Scientist: A lysine stands out among the hydrophobic side chains on the helical face of our target, the FlgN protein. The target's sequence is: MDNNSTYIQVMIQSLNRKIEVLEKIIGYTQEQEHVLKEEEVDLDQFGDLIDEKQKWIEQLNLLDTGFEKLFERVKEEIQLHREEYHEEIEQMQGLIKKITDLGVVLQTSELRNKVRFEQYSANKKKEIREFKMSNTSASKYYQNMANQHQGQSYFLDKKK

The starting minibinder is: MKKKLKKKQSKTIIQLDVIRVREAEFYIKLPDLFDGDKDEDGDEKPKFKKKIKRAKKKIKKKKK

Structure prediction before any mutation:
């Protein structure tokens, strides 16, 4: 059994697995995009999708660490015997190109979601402020009417 | 609630950005290994690395 050939096959498997994990993360990111497009955004669902993505992102870190360790073990063997590993080298180059392309897709989708989430958050903050101002004005009006009879309760007072 | 989600979203983006930078640094080295080019007096190696860096910059700008 050739240890270098085995390491190279595990490296190829690791690249294939990384593609699968990236496709999972892209899928969850697309689900987040759908959540953000709804009239009423389900923030619990949005958060659950982030939690799922974080689990798969940890898998990416583990795969990268493993790949780098294997590469360090085999890099000199590949350099000395390049023709022997020609097919494996080409296969890995193709998988790496796919990984890079998927990374761009994911980055683009993540940036769209970031913008949408920031816009949603800003709009909600503005709506809450306007609602509080409206309620404070109405509450003061009704409190003033009630105080004319009793002069006691300032029910929604900020208190000290 | 929203503040906590914003932090989670930001953490995810940072994690993915770190991974992409690490990939760019590592995967650039693989072509040098596989192609057998050595940087002796290399106009070719600086040009090759420059091409890769420009291609990555284009990809980043595409999202903008």
């Amino acid at each position: 059994m050739d240890n270098n050939s085995t390491y190279i096959q595990v490296m190829i498997q690791s690249l294939n697995r990384k593609i699968e994990v990236l496709e999972k993360i892209i899928g969850y990111t697309q689900e987040q995009e759908h959540v953000l497009k709804e009239e009423e955004v389900d923030l619990d669902q949005f958060g659950d999708l982030i939690d799922e993505k974080q689990k798969w992102i940890e898998q990416l870190n583990l795969l990268d660490t493993g790949f780098e360790k294997l590469f360090e073990r085999v890099k000199e063997e590949i350099q000395l015997h390049r023709e022997e590993y020609h097919e494996e080298i080409e296969q890995m180059q193709g998988l790496i190109k796919k990984i890079t392309d998927l990374g761009v897709v994911l980055q683009t989708s993540e940036l769209r979601n970031k913008v949408r989430f920031e816009q949603y958050s800003a709009n909600k903050k503005k709506e809450i402020r306007e609602f509080k101002m409206s309620n404070t004005s109405a509450s003061k009006y009704y409190q003033n009417m009630a105080n004319q009879h009793q002069g006691q309760s300032y029910f929604l007072d900020k208190k000290k | 609630m929203k503040k906590k989600l914003k932090k989670k979203q930001s953490k995810t983006i940072i994690q993915l950005d770190v991974i992409r930078v690490r990939e760019a640094e590592f995967y650039i080295k693989l072509p040098d290994l596989f192609d057998g080019d050595k940087d002796e007096d290399g106009d070719e190696k600086p040009k090759f690395k420059k091409k890769i860096k420009r291609a990555k910059k284009k990809i980043k700008k595409k999202k903008k």

Colleague: That is the target's Lys18, which forms a salt bridge with Glu23 on the binder's first helix. This helix runs along the site, followed by a loop and a second helix. Every structure and outcome here is computed rather than measured.

Scientist: Each step mutates the best binder so far, the baseline. Is the target predicted to be bound less tightly after L33A?

Colleague: No, more tightly, and this becomes the baseline. The loop leucine lies against target Phe71, Lys75, Ile78 and Gln79, whereas alanine meets His86 and Ile89. The smaller side chain may let the loop settle differently.

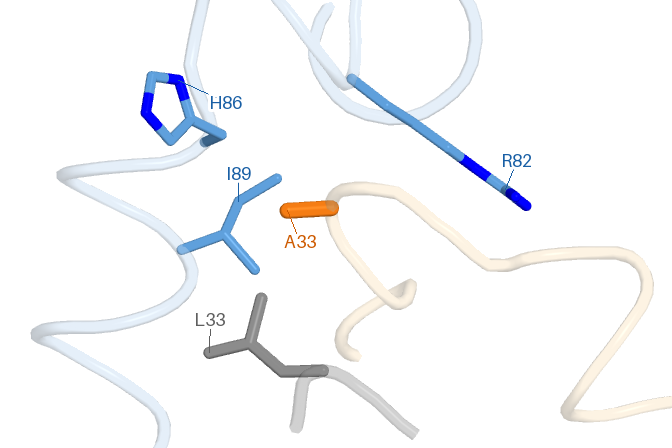
L33A near target Arg82, His86 and Ile89, with the old binder overlaid on the new pose, the old side chain gray, the new orange and target residues blue. Each close-up shows one of several predicted models, with close polar atoms joined by dashes; a bond that most other predictions lack is treated as absent in the text.

Scientist: What happens to binding with I14V, F26A, K29M and G36D?

Colleague: It is predicted to weaken. The binder shifts, Ala26 loses the ring's contacts with target Asp64, Phe67 and Glu68, and position 29 moves from target Phe71 toward Ile96. Positions 14 and 36 make little or no contact, so the missing ring is a plausible cause.

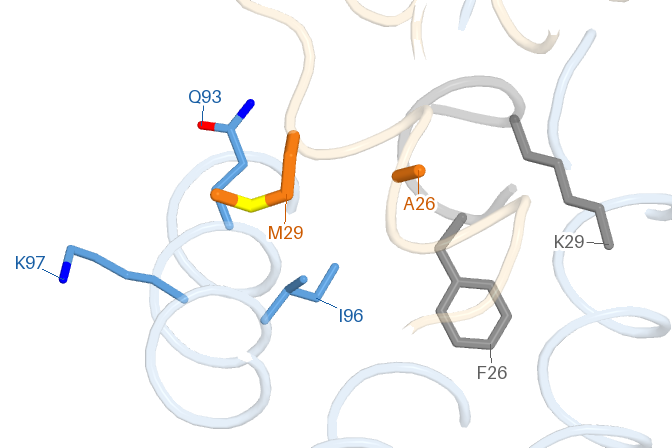
K29M and F26A with target Gln93, Ile96 and Lys97, the old binder overlaid on the new pose.

Scientist: Would T12V, I13A and E44D hurt how the binder sticks?

Colleague: No, they are predicted to help, and all three join the baseline. Val12 trades a hydrogen bond to target Gln54 for packing against Gln54 and Ile57, while Ala13 largely withdraws from the interface. On the second helix, Asp44 gains a salt bridge to target Lys97. Either gain could contribute.

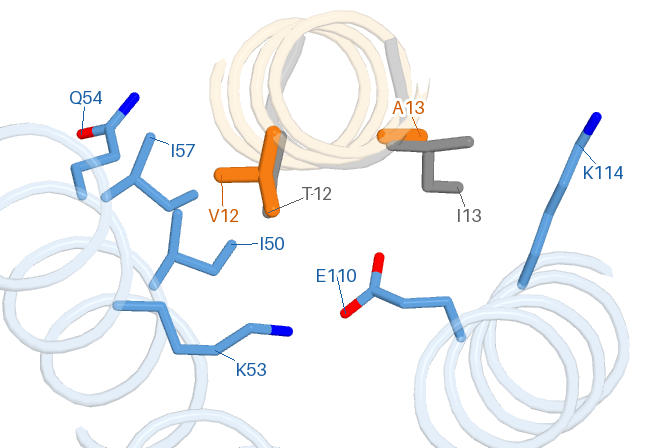
T12V and I13A with target Gln54, Ile57, Glu110 and Lys114.

Scientist: Will F34D let it engage the target more strongly?

Colleague: No, less strongly in the prediction. The loop phenylalanine rests on target Glu83 and His86. Aspartate hydrogen-bonds to that histidine, but gives up the packing and brings a negative charge near target Glu90, probably a poor trade.

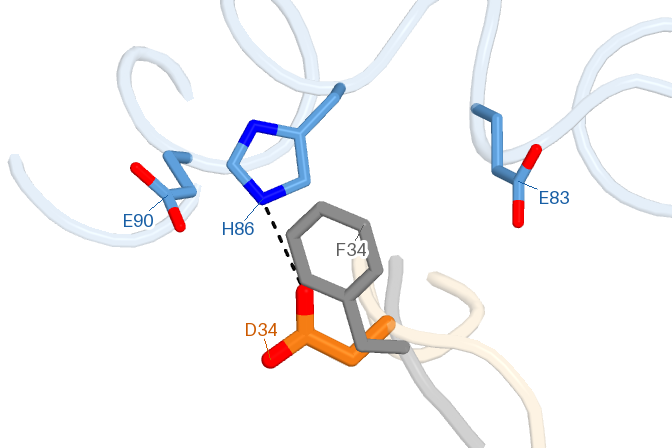
F34D with target Glu83, His86 and Glu90.

Scientist: Will the target be held less tightly after R22K, Y27F, K29M and P31G?

Colleague: Yes, the modelled hold loosens. Lys22 pairs with target Glu68, abandoning arginine's bonds to Asn61 and Asp64. Phe27 retains only target Ile96, Met29 stays on target Phe71, and Gly31 loses proline's packing against target Ile78, Gln79 and Arg82. The cost could be shared.

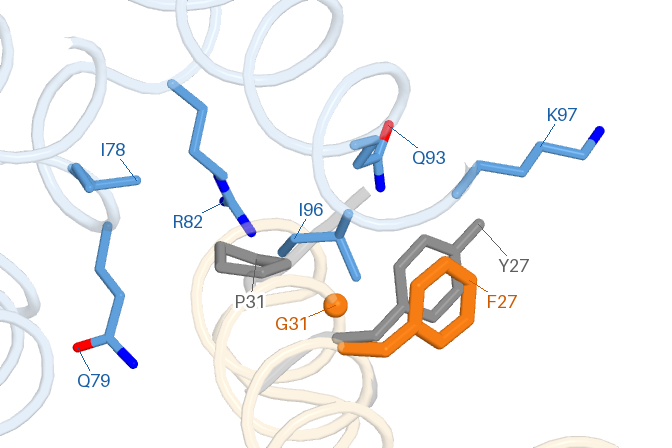
Y27F and P31G with target Ile78, Arg82, Gln93 and Ile96.

Scientist: What happens if we go with E23D?

Colleague: Predicted binding is roughly unchanged, so the baseline stays. The shorter acid leaves target Ile96 but still reaches Lys18 and Ile99, which may be enough.

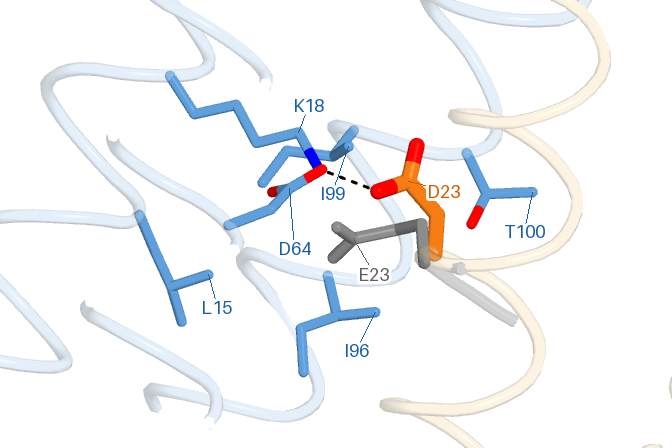
E23D with target Lys18, Asp64, Ile96 and Ile99.

Scientist: Would E23Q, D32E and F34Y hurt?

Colleague: Yes, they are predicted to. Neutral Gln23 reduces the salt bridge with target Lys18 to a hydrogen bond, and Glu32 loses hydrogen bonds to target Arg82 and Gln93. Tyr34 gains one to target Glu90, apparently too little to compensate.

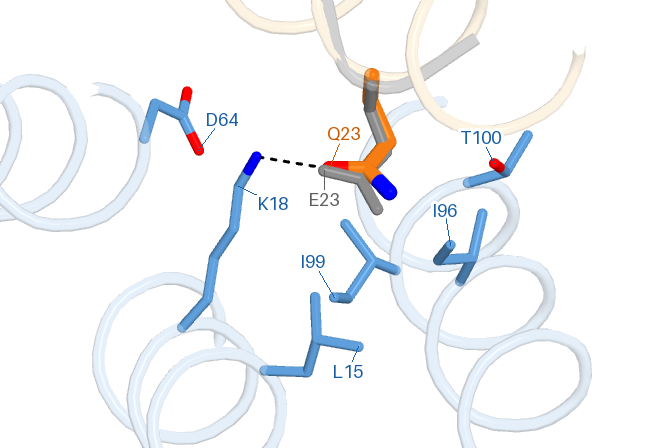
E23Q with target Lys18, Asp64 and Ile99.

Scientist: Will L5N, K8D and R22Y make it engage more strongly?

Colleague: No, predicted binding is far weaker, and the binder cannot be placed reliably. In the baseline, Leu5 touches target Leu43, while Lys8 and Arg22 pair with target Asp51 and Asp64. Removing a hydrophobic contact and both positive partners plausibly unseats the helix.

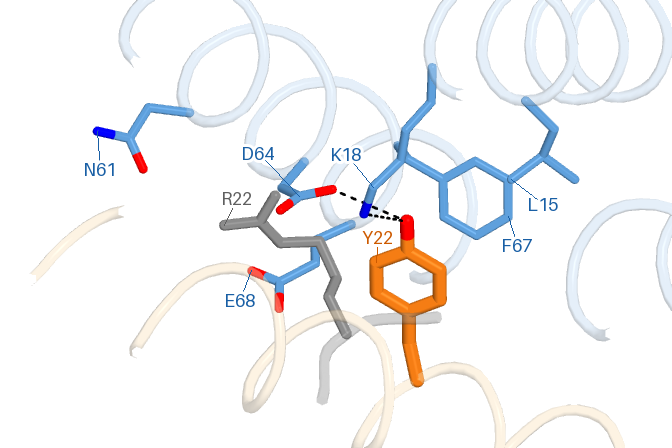
R22Y with target Asn61, Asp64 and Glu68.

Scientist: Will the target be bound less tightly after K8R, Q15A and D35E?

Colleague: Yes, according to the prediction. Arg8 keeps the salt bridge to target Asp51, and Ala15 still touches target Ile57. Glu35, however, swaps a salt bridge with target Arg82 for a backbone hydrogen bond, and some loop packing disappears, which may account for the decline.

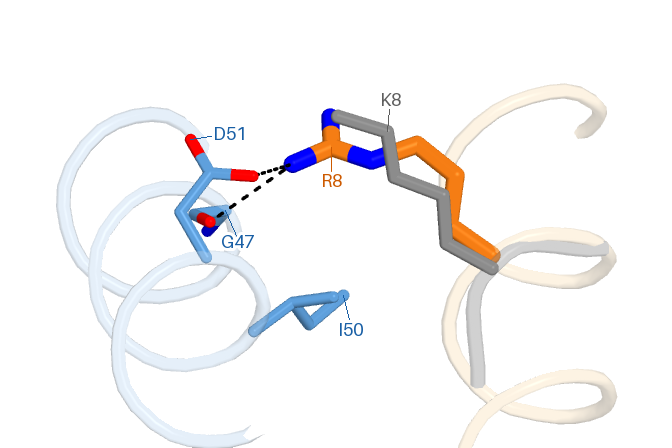
K8R with target Gly47, Ile50 and Asp51.

Scientist: What happens with K29M alone?

Colleague: Computed binding gets weaker. Both side chains lie against target Phe71, so that contact doesn't explain it. Elsewhere, binder Leu30 trades target Ile89 for Phe71, and hydrogen bonds to target Asn61 and Gln93 are lost.

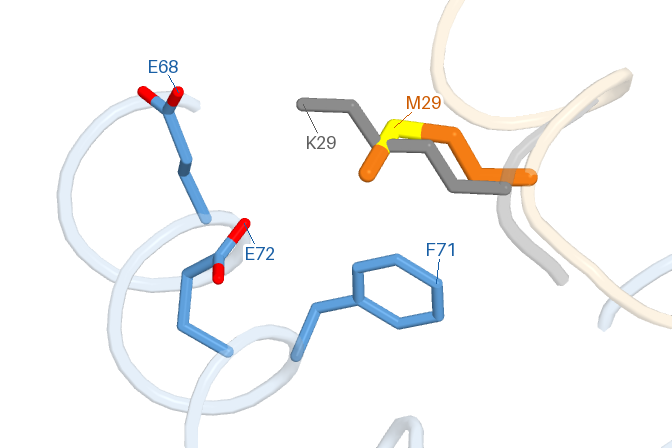
K29M with target Glu68, Phe71 and Glu72.

Scientist: Would K2W hurt the binder's grip?

Colleague: No, no real effect is expected, and the baseline stands. At the helix's start, tryptophan keeps lysine's contact with target Leu43 and spreads over Phe117, Tyr120, Ser121 and Lys124. Covering more surface does not guarantee a gain.

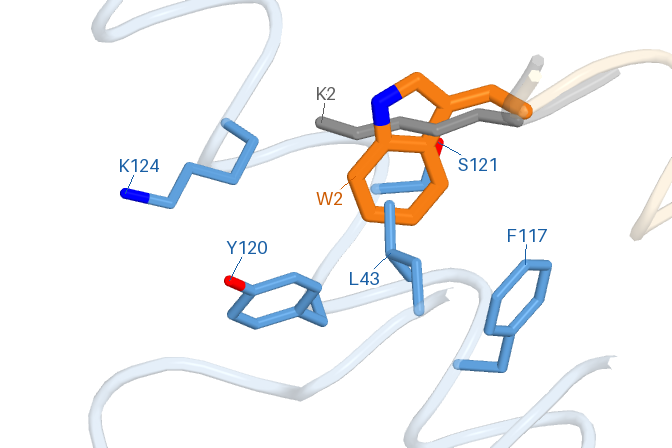
K2W with target Leu43, Phe117, Tyr120, Ser121 and Lys124.

Scientist: Will E23S, F26D, K29M and P31A strengthen engagement?

Colleague: No, the prediction is much weaker binding, with the binder displaced. Ser23 only hydrogen-bonds to target Lys18, Ala31 loses proline's packing, and Met29 remains on target Phe71. Asp26 puts an acid beside target Asp64 and Glu68, where repulsion is likely.

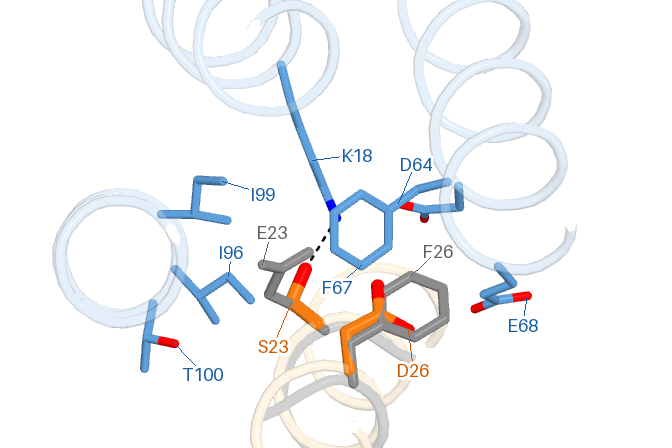
E23S and F26D with target Lys18, Asp64, Phe67 and Glu68.

Scientist: Will the target be held less tightly after F26L?

Colleague: Yes, less tightly in the model. Leucine keeps target Phe67 and reaches Ile96, but leaves Asp64 and Glu68. Being hydrophobic seems insufficient here, and the broad, flat ring probably fits better.

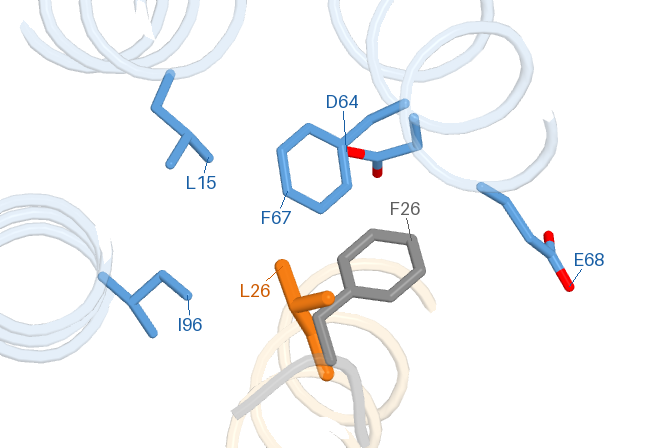
F26L with target Asp64, Phe67, Glu68 and Ile96.

Scientist: What happens to binding with K11L, Y27W, L30H and D35L?

Colleague: It is predicted to fall sharply, leaving no trustworthy arrangement to inspect. Baseline Lys11 only grazes the target, but Tyr27 lies on target Ile96, Leu30 on target Ile89 and Met92, and Asp35 pairs with target Arg82. Extra bulk, added polarity or lost charge could each matter.

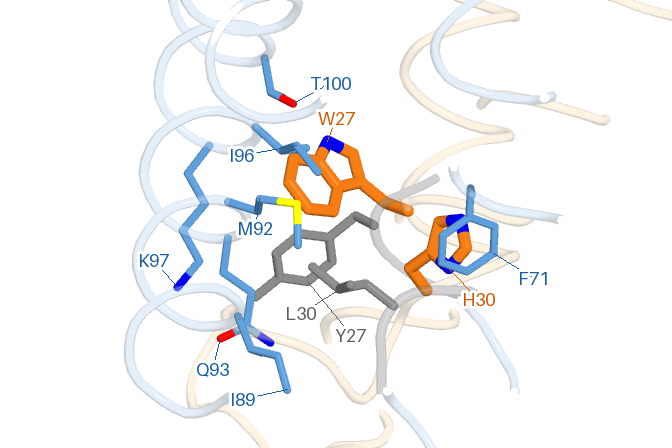
L30H and Y27W with target Ile89, Met92 and Ile96, the variant overlaid on the earlier pose.

Scientist: Would E23D, Y27F, K29M and A55L hurt?

Colleague: No, together they are predicted to help, giving a new baseline. Asp23, Phe27 and Met29 keep their main target partners, and Leu55 has no stable contact. Binder Lys51 now touches target Thr100, and binder Leu30 trades target Ile89 for Phe71. Alone, E23D is neutral and K29M unfavorable, so context seems to matter, though the contacts don't clearly explain the gain.

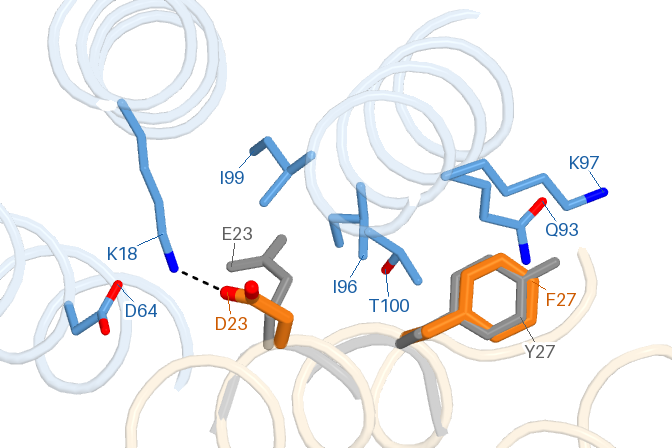
E23D and Y27F with target Lys18, Gln93, Ile96 and Lys97.

Scientist: Will K8Y, K11Q, F34H and D44E let it engage more strongly?

Colleague: No, far less strongly in the prediction. The binder shifts, and Tyr8 hydrogen-bonds to target Lys53 and Glu110 instead of pairing with Asp51. His34 loses the ring's packing, while Gln11 and Glu44 behave much as before. Positions 8 and 34 are the likelier causes.

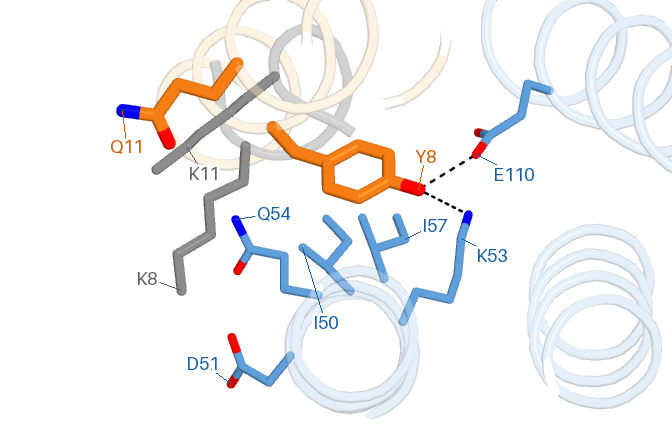
K8Y and K11Q with target Asp51, Lys53, Gln54 and Glu110.

Scientist: Will the target be bound less tightly after A13I, R20A, R22K and F34L?

Colleague: Yes, far less tightly by prediction, and the placement is too uncertain to read new contacts. The mutations remove Arg20, which rests on target Gly103 and Gln107, along with Arg22 and the Phe34 ring. Disturbing the helix and loop together may be too much.

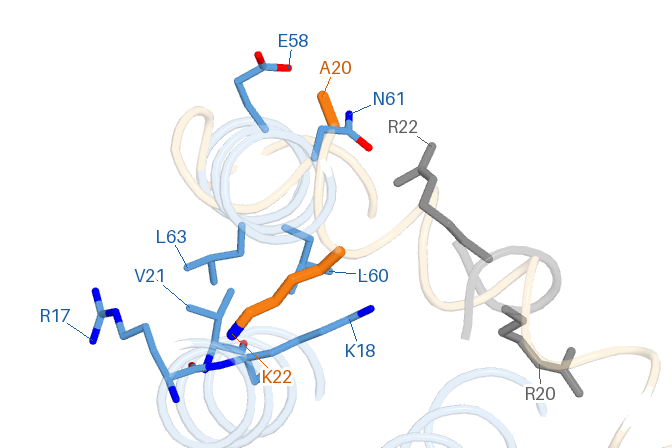
R20A and R22K with target Lys18, Leu60 and Asn61, the variant overlaid on the earlier pose.

Scientist: What happens with F34D on this baseline?

Colleague: Predicted binding weakens again. Aspartate loses the packing on target Glu83 and His86 and sits near Glu90, reinforcing the inference that this acidic patch disfavors an acid at 34.

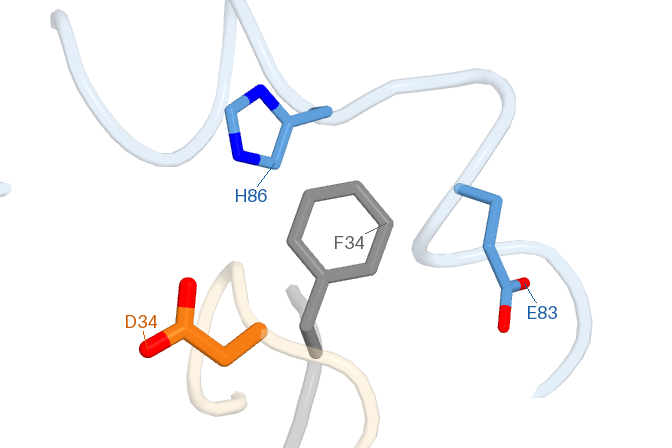
F34D with target Glu83 and His86.

Scientist: Would D35G hurt how it sticks?

Colleague: No, little effect is predicted, and the baseline stays. Asp35 has no stable target contact in this baseline, and glycine merely brushes target Arg82, so there seems little to lose.

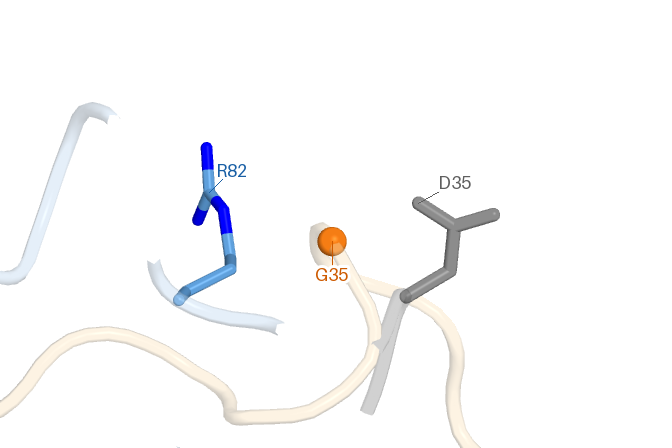
D35G with target Arg82.

Scientist: Which design comes out best overall?

Colleague: The one carrying T12V, I13A, E23D, Y27F, K29M, L33A, E44D and A55L. It is predicted to bind far better than the start, with a confidently modelled interface. Its sequence is: MKKKLKKKQSKVAIQLDVIRVRDAEFFIMLPDAFDGDKDEDGDDKPKFKKKIKRLKKKIKKKKK

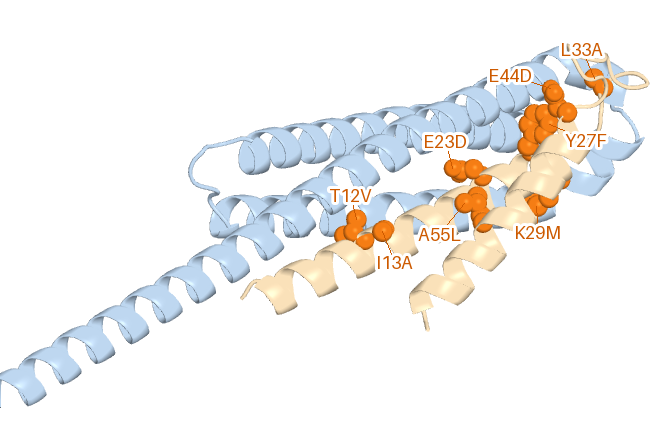
The final complex, with the target pale blue, the binder pale orange and side chains that differ from the start as orange spheres.

Scientist: So what does this target want from a binder?

Colleague: The predictions favor a helix that combines hydrophobic packing with matched charges. Binder Leu5, Val12, Leu16 and Ile19 cover target Leu43, Ile57, Leu106 and Leu60. Binder Lys8 and Arg22 meet target Asp51 and Asp64, either acid at 23 meets target Lys18, and Asp44 on the second helix meets target Lys97. Support for these comes mostly from modelled contacts and grouped mutations.

Single mutations speak more clearly, favoring phenylalanine at binder positions 26 and 34 and a small alanine at 33. Leu30 and Pro31 also look worth keeping in the loop, while Met29 appears in an improvement only alongside other changes. The predictions give no reward for extra bulk at 2, and argue against shrinking the ring at 26, placing acids at 26 or 34, or removing the helix's salt bridges.